Target, a ricin B lectin domain-containing protein from Amycolatopsis azurea: MASTPDLCVTEGREHTGHYGSAIAVLRPCTQRGLPRMVIQPVGTELATIKWEHPAYQVMGCLTVLHIQPVENMLEPQEKCDNSDPDQLFRIERVRDRSYRLRTPDTGLCLGLRDNLIAVDTEALRKPCATEPDQEFLIELNIDG

Starting design, a 65-residue minibinder: NILDDFDLDNLTIHELLLLIAEAAKERNGDIEYEVFVFRDDDGKKRYRIEIDGEPVTFIIRPAPQ

In silico complex, binder last:
Amino acid sequence: MASTPDLCVTEGREHTGHYGSAIAVLRPCTQRGLPRMVIQPVGTELATIKWEHPAYQVMGCLTVLHIQPVENMLEPQEKCDNSDPDQLFRIERVRDRSYRLRTPDTGLCLGLRDNLIAVDTEALRKPCATEPDQEFLIELNIDG
Amino acid sequence: NILDDFDLDNLTIHELLLLIAEAAKERNGDIEYEVFVFRDDDGKKRYRIEIDGEPVTFIIRPAPQ
């Protein structure tokens, strides 16, 4: 059975419901209002990932959080700072169009809570490993 | 090929340009884009890619494996 919908990184709620702002989670790619992400190169090998909020048309930089219950989860924040290591990623190619997203000098990579590739699963920073939940497709978003 | 015309010292921009080339191949056509190289207020080299005068955007999703 191949009818499971494709999932995309977009905004959603942390699973306990105790955090009052939206964070990065997986939702169906067919839903309206998917964030359009600008990948902005920084230095020689890093980038910020900017996230346009559809309701406000304001770009926020994807930022690693350090507060419970969202520790290591990601939220686009309007203050972008190219020197903030919580907003910087090394986009490392694993295979054709498939990438691992590392935070610099941490040994940590973007992955999914509990290794779950499922609707509403939070994206979060976790120890880098060759696991399926730590590989992401990056696809050009073209109207056509 | 813009990569041949510029000494692009940023690994990220190279990957982004590859993603555009792959999308063009999947559409059996060309995608016209422009790369801007400039210095910001701090004197650091910056890159911007535009398609039809708009910033290029991407979707990120878990890889099927």

The binder meets the target with a helix and a strand. The helix lies over a largely hydrophobic surface formed by target I39, P41, Y99, I138 and L140, with target R93 and R97 at its edge. The binder's third strand and its flanking loops, from T57 to A63, make backbone hydrogen bonds with target V9 and M37 and with the stretch from E135 to N141. All structures here are models, and each mutation's effect on binding is computed, not measured. Every variant is built on the running best and compared with it, beginning with the starting design.

## Variant 1: R61→M

Binder R61, in the third strand, lies against target C8, L137 and E139, forming a salt bridge with E139 and a backbone hydrogen bond with L137. Methionine is predicted to be tolerated, and the running best is unchanged. M61 keeps the backbone bond and contacts target D6, C8 and C29, suggesting that nonpolar packing can stand in for the ion pair.

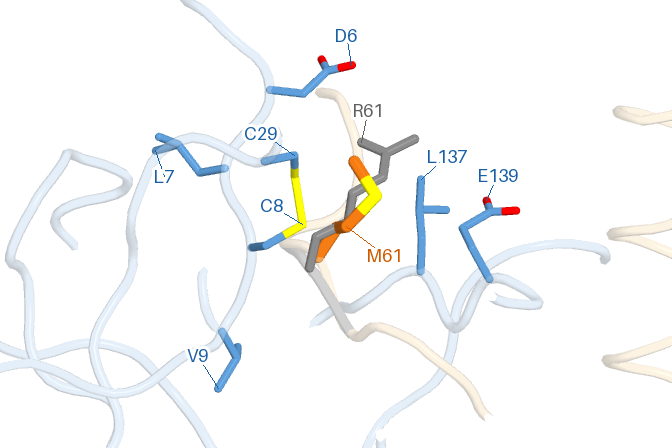
R61→M near target C8, L137 and E139, with the old side chain gray, the new one orange and target residues blue. In every panel, a dashed line is a polar contact in that particular model; the description keeps to bonds found in a majority of the models.

## Variant 2: E15→Q

On the binder's helix, E15 forms a salt bridge with target R93 and both touches and hydrogen-bonds to target Y99. The variant is expected to bind about as well and is not adopted. Q15 has no persistent target contact, and the salt bridge from binder E26 to target R97 also disappears. These polar contacts apparently contribute little here.

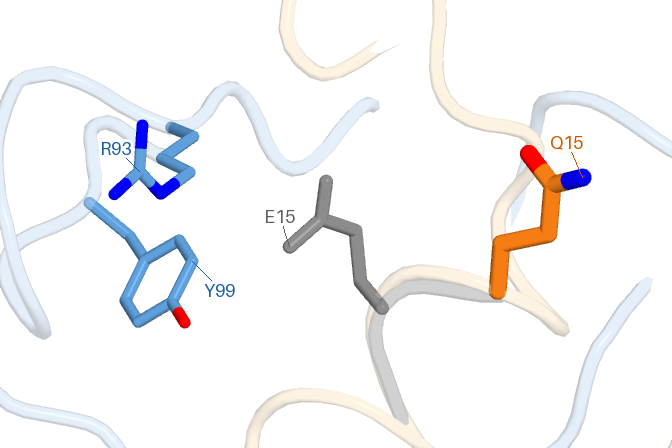
E15→Q with target R93 and Y99.

## Variant 3: I60→Q

Binder I60, in the middle of the third strand, rests against target V9, M37 and F136 and hydrogen-bonds to V9 through the backbone. Glutamine is predicted to impair binding severely and is discarded. No reliable bound arrangement emerges, probably because a polar amide is poorly suited to this hydrophobic pocket.

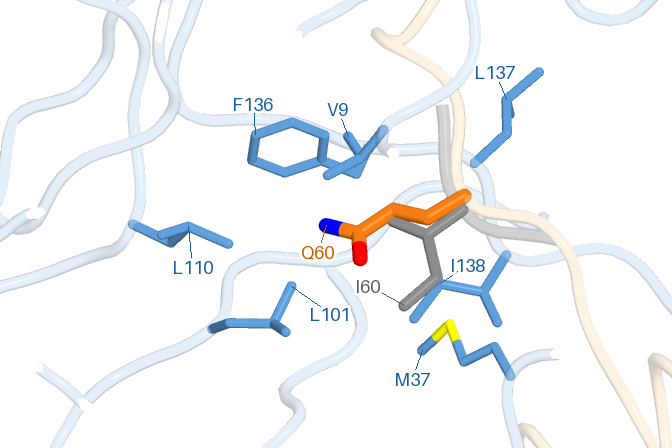
I60→Q among target V9, M37, F136 and I138.

## Variant 4: R46→Y

R46, in the binder's second strand, only grazes target Q40. Tyrosine is predicted to leave binding essentially unchanged, so arginine stays. Y46 makes no lasting contact with the target, as befits a peripheral position.

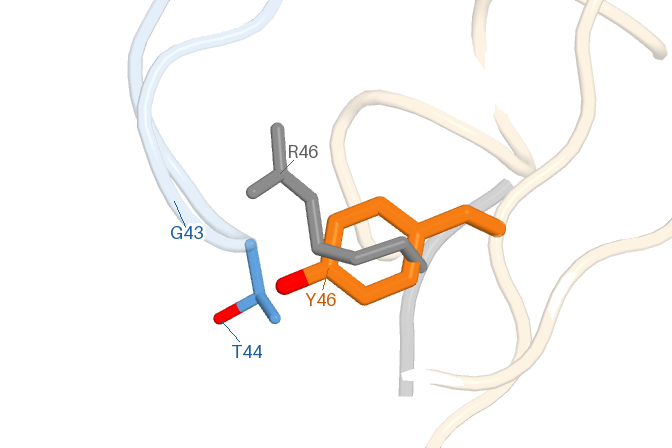
R46→Y near target G43 and T44, with the old binder superposed on the new pose.

## Variant 5: P62→H

Binder P62 ends the third strand, in contact with target L7, L26 and I117. The mutation is predicted to be neutral and is not kept. H62 touches target I117 and F136, gains a backbone hydrogen bond with L7 and hydrogen-bonds to the backbone of P132 and E135. These additions may only offset lost packing, including that of binder A63 on target L137.

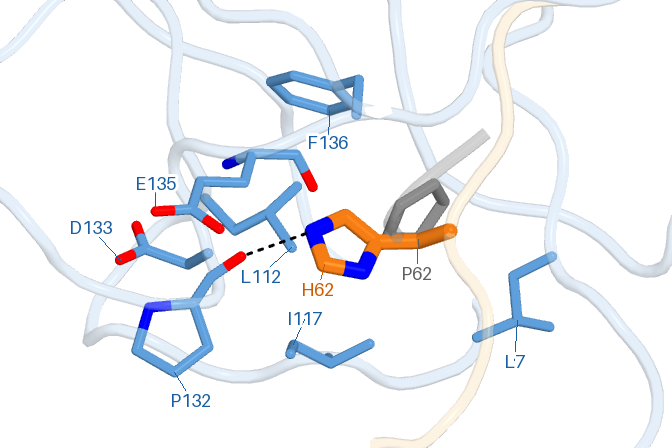
P62→H with target L7, I117, P132, E135 and F136.

## Variant 6: E26→Y

E26, late in the binder's helix, forms a salt bridge with target R97. This variant is expected to be a much weaker binder and is set aside. Y26 finds no stable partner on the target. Losing the ion pair may contribute, but it also vanished with E15→Q at no apparent cost, so the contacts do not account for so large an effect.

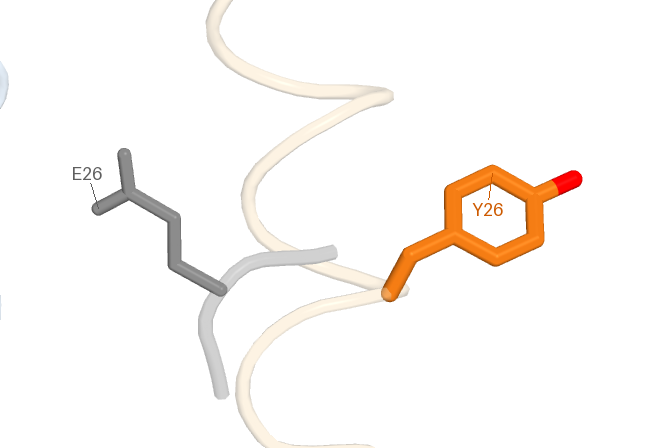
E26→Y, with the old binder superposed on the new pose and no target residue near enough to show.

## Variant 7: Q65→M

Q65, the binder's C-terminal residue, has no consistent target contact. Methionine is predicted to make little difference, and the running best stands. M65 is equally unengaged, perhaps because the chain end is too mobile to benefit from a more hydrophobic side chain.

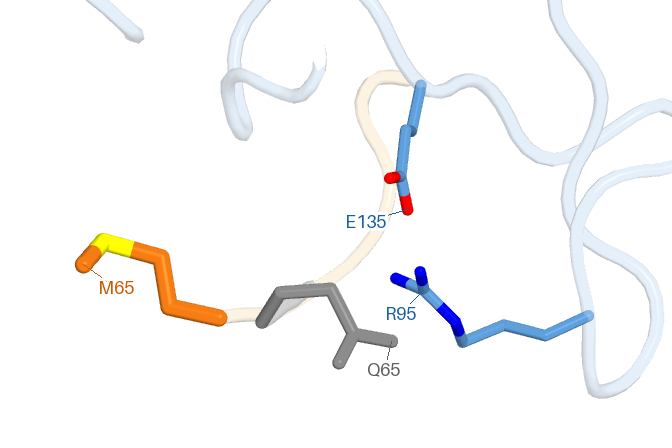
Q65→M near target R95 and E135.

## Variant 8: L19→E

Binder L19 extends from the helix onto target Y99 and I138. Glutamate is predicted to be tolerated, though it is not carried forward. E19 instead lies against target R93 and forms a salt bridge with it. The position seems to straddle hydrophobic and basic surface, so one kind of contact can replace the other.

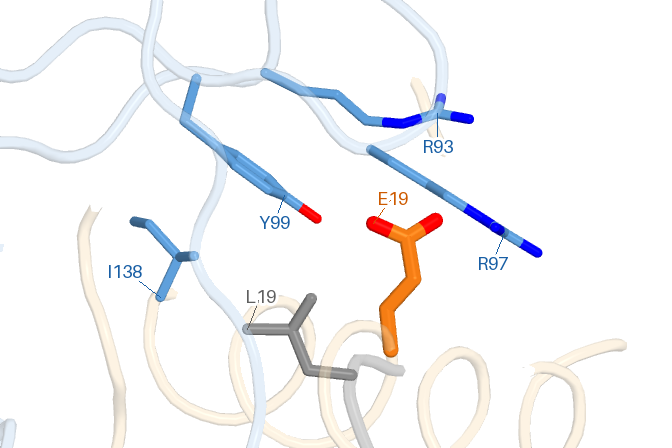
L19→E with target R93, R97, Y99 and I138.

## Variant 9: I60→K

This mutation puts lysine in place of the binder isoleucine that sits among target V9, M37 and F136. It is predicted to be highly damaging, and I60 stays. The complex cannot be modelled with confidence, plausibly because burying a positive charge among nonpolar side chains is costly.

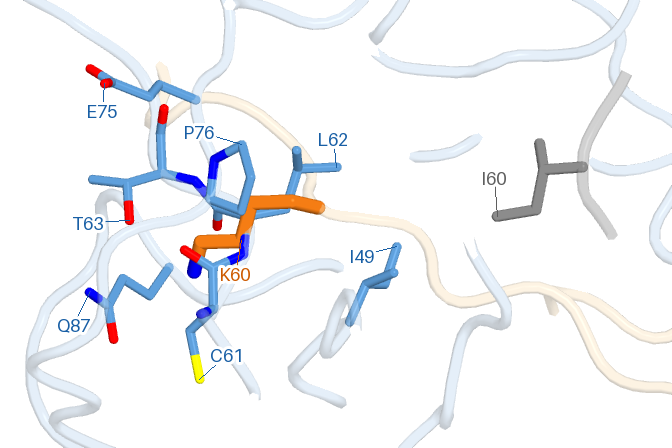
I60→K, with the variant superposed on the earlier design's pose and target I49, C61, L62 and T63 among the residues shown.

## Variant 10: E15→F

Phenylalanine replaces the binder glutamate that engages target R93 and Y99. Predicted binding is about the same, and the running best is retained. F15 gives up the polar bonds and settles against target I91 and Y99. With acid, amide and aromatic ring all faring alike, position 15 appears permissive.

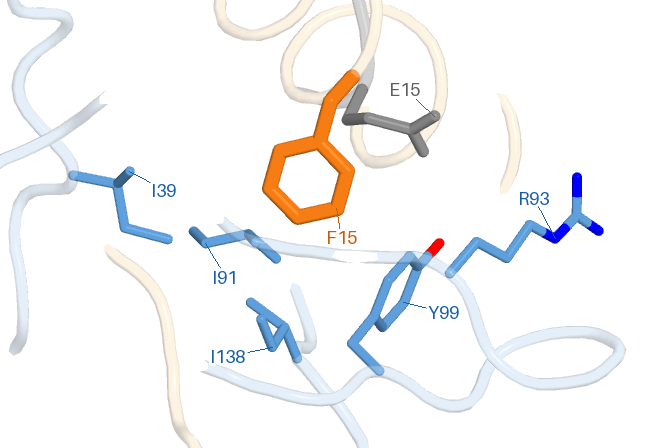
E15→F with target I91, R93 and Y99.

## Variant 11: P55→M

P55 lies in the binder loop before the third strand and does not regularly touch the target. Methionine is predicted to have no appreciable effect and is not adopted. M55 just brushes target V38 and Q40, probably too lightly to matter.

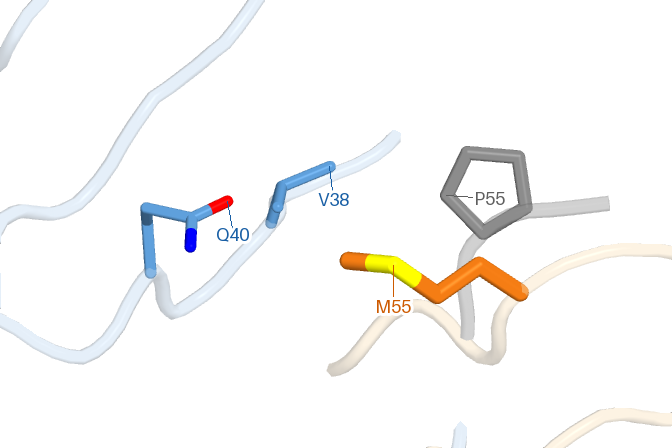
P55→M beside target V38 and Q40.

## Variant 12: I60→E

Here an acidic side chain replaces binder I60, the residue contacting target V9, M37 and F136. The variant is expected to be a far weaker binder and is dropped. Again no dependable model of the complex results. Since neutral, positive and negative polar residues all fare this way, the pocket most likely needs a hydrophobic occupant.

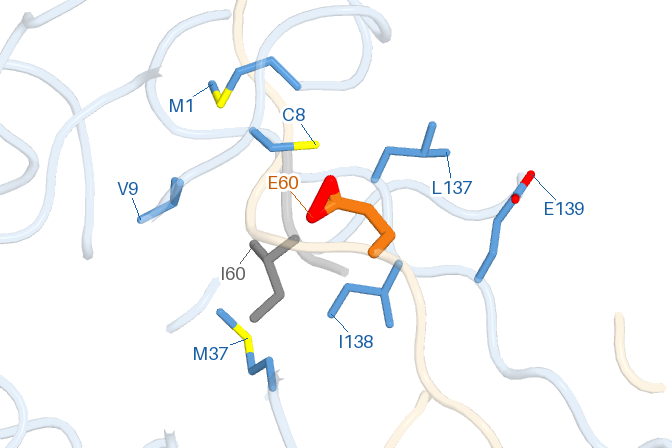
I60→E near target V9, M37, L137 and I138.

## Variant 13: F58→Y

Binder F58, in the third strand, makes a backbone hydrogen bond with target M37 and lays its ring against target I39, I138, E139 and L140. Tyrosine is predicted to improve binding, and this variant becomes the running best. Y58 keeps the backbone bond and the contacts with I39, I138 and L140, while binder R61 shifts its packing from target E139 to C29. The retained ring presumably preserves the hydrophobic fit, but the hydroxyl shows no hydrogen bond to the target, and the contacts leave the gain unexplained.

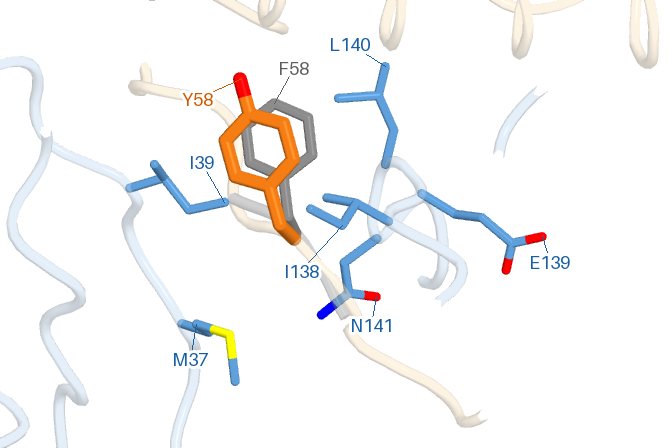
F58→Y among target M37, I39, I138 and L140.

## Variant 14: P62→L

In the running best, which now carries Y58, binder P62 touches target L26 and I117. Leucine is predicted to impair binding, so proline stays. L62 makes a backbone hydrogen bond with target V9 and contacts V9, M37, F136 and I138, the pocket otherwise held by binder I60. Binder I20, A21 and A63 lose their contacts with target E139, L140 and F136, respectively. Histidine was tolerated here, so the likely problem is that leucine competes for the pocket and pulls the strand out of register.

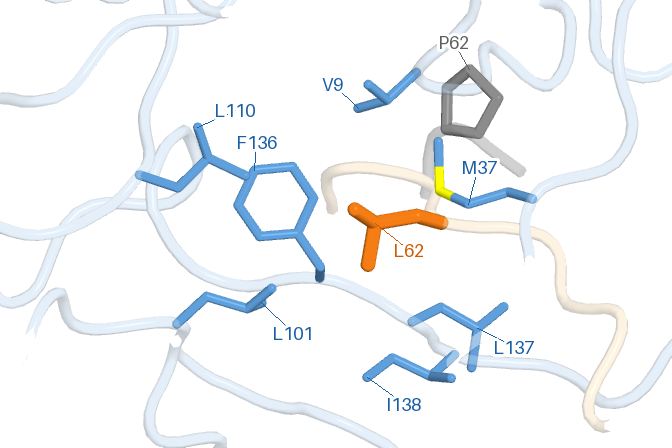
P62→L with target V9, M37, F136 and I138, the old binder superposed on the new pose.

## Variant 15: K44→R

Binder K44, in the second strand, makes only glancing contact with target T44. Arginine is predicted to be tolerated and is not kept. R44 touches target V42 and hydrogen-bonds to the backbone of target N82. The binder also moves, with its N10 engaging target P41, V42 and G43 while its T12 and I13 release target T44. The gains and losses seem to cancel.

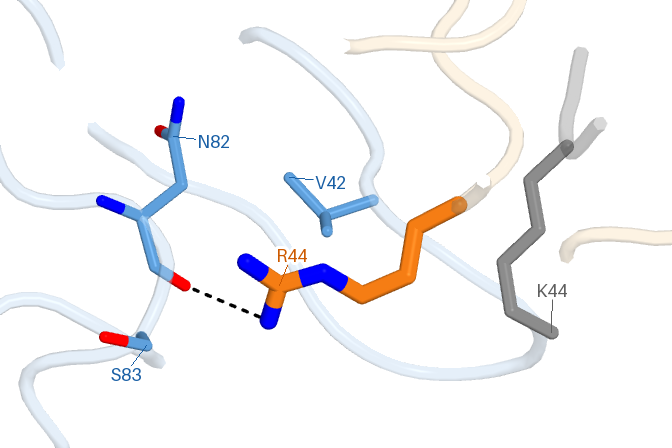
K44→R near target V42, N82 and S83, with the old binder superposed on the new pose.

## Variant 16: L17→Y

In the running best, L17 on the binder's helix rests on target I39 and P41. Tyrosine is predicted to be severely damaging and is rejected. No trustworthy binding mode is found. The larger, more rigid side chain may not fit where the helix lies close to the target.

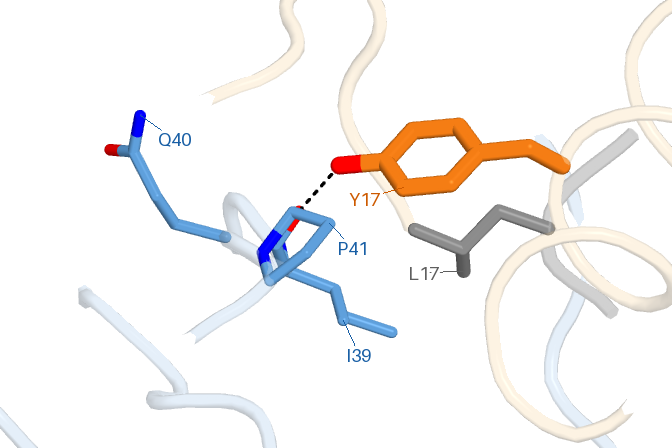
L17→Y with target I39, Q40 and P41.

## Variant 17: P64→K

P64, in the binder's tail, contacts target L137. The variant is expected to be neither a stronger nor a weaker binder, and the running best holds. K64 touches target P132, a contact that binder Q65 gives up. The tail appears able to trade one peripheral contact for another.

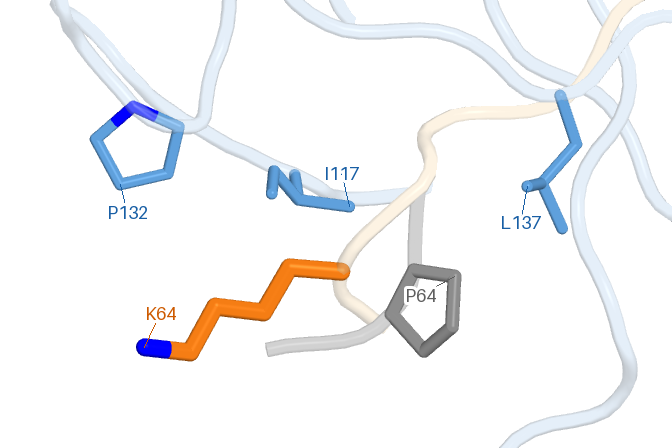
P64→K with target I117, P132 and L137.

## Variant 18: I13→W

At the start of the binder's helix, I13 nestles against target P41, T44, E45 and A47 and makes a backbone hydrogen bond with T44. Tryptophan is predicted to impair binding and is not carried forward. W13 keeps only the P41 contact, and the binder shifts: its T12 and H14 lose contacts, while its L11 takes over the backbone bond to target T44. The indole is probably too bulky for this niche.

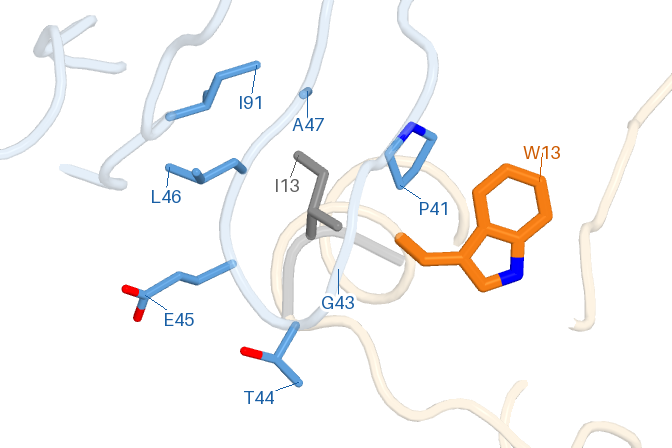
I13→W with target P41, T44, E45 and A47.

## Variant 19: I51→Q

I51, in a binder loop, touched target L140 in the starting design but has no sustained target contact in the running best. Glutamine is predicted to be advantageous, and this variant becomes the running best. Q51 does not engage the target either, but binder Y33, Y58 and P62 gain contacts with target L140, E139 and L7, respectively. The effect is presumably indirect, perhaps through a small change in how the binder folds or sits.

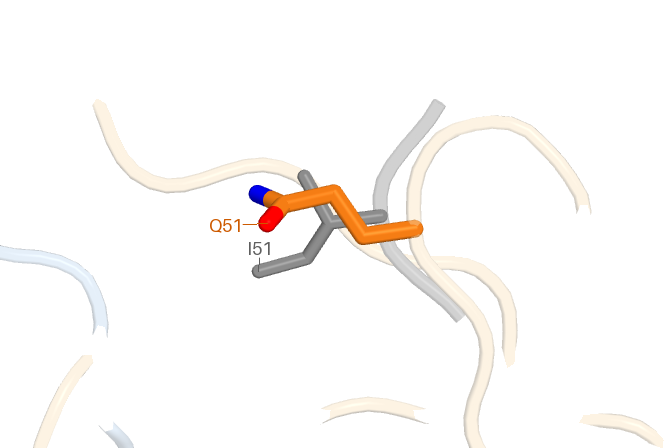
I51→Q, with no target residue close enough to be shown.

## What the target asks of a binder

The best design overall carries F58→Y and I51→Q. It is expected to be a much stronger binder than the starting design, and its interface is modelled with confidence.

Final design: NILDDFDLDNLTIHELLLLIAEAAKERNGDIEYEVFVFRDDDGKKRYRIEQDGEPVTYIIRPAPQ

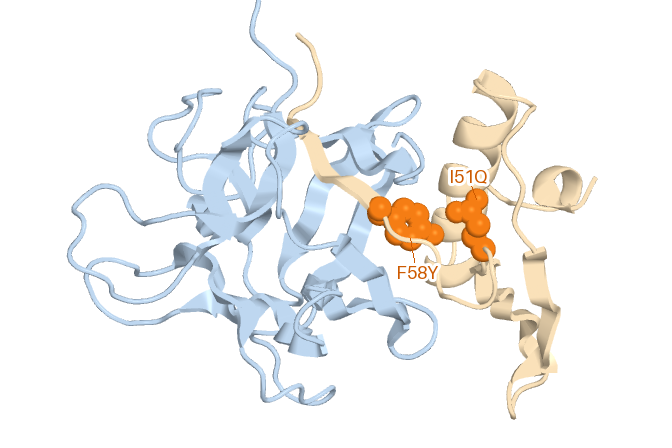
The final complex, with the target pale blue, the binder pale orange and the side chains that differ from the start as orange spheres.

The predictions favor a binder strand, residues 57 to 63, that pairs through its backbone with target V9, M37, E135, L137, E139 and N141. Along it, position 60 needs a hydrophobic side chain such as isoleucine for the pocket formed by target V9, M37, F136 and I138. Position 58 suits an aromatic ring against target I39, I138 and L140, with tyrosine preferred to phenylalanine. Position 62 accepts proline or histidine, whereas leucine appears to disturb the register.

On the helix, the predictions favor aliphatic residues of moderate size, with I13 and L17 beside target P41 and, in the final model, L16 and I20 on target Y99. Glutamate is preferred to tyrosine at 26, and glutamine to isoleucine at 51, for reasons the contacts do not settle. Binder positions 15, 19, 44, 46, 55, 61, 64 and 65 accept the substitutions tried, and new polar contacts at the rim bring no predicted gain. The main things to avoid are polar or charged residues at 60 and bulky aromatics at 13 and 17.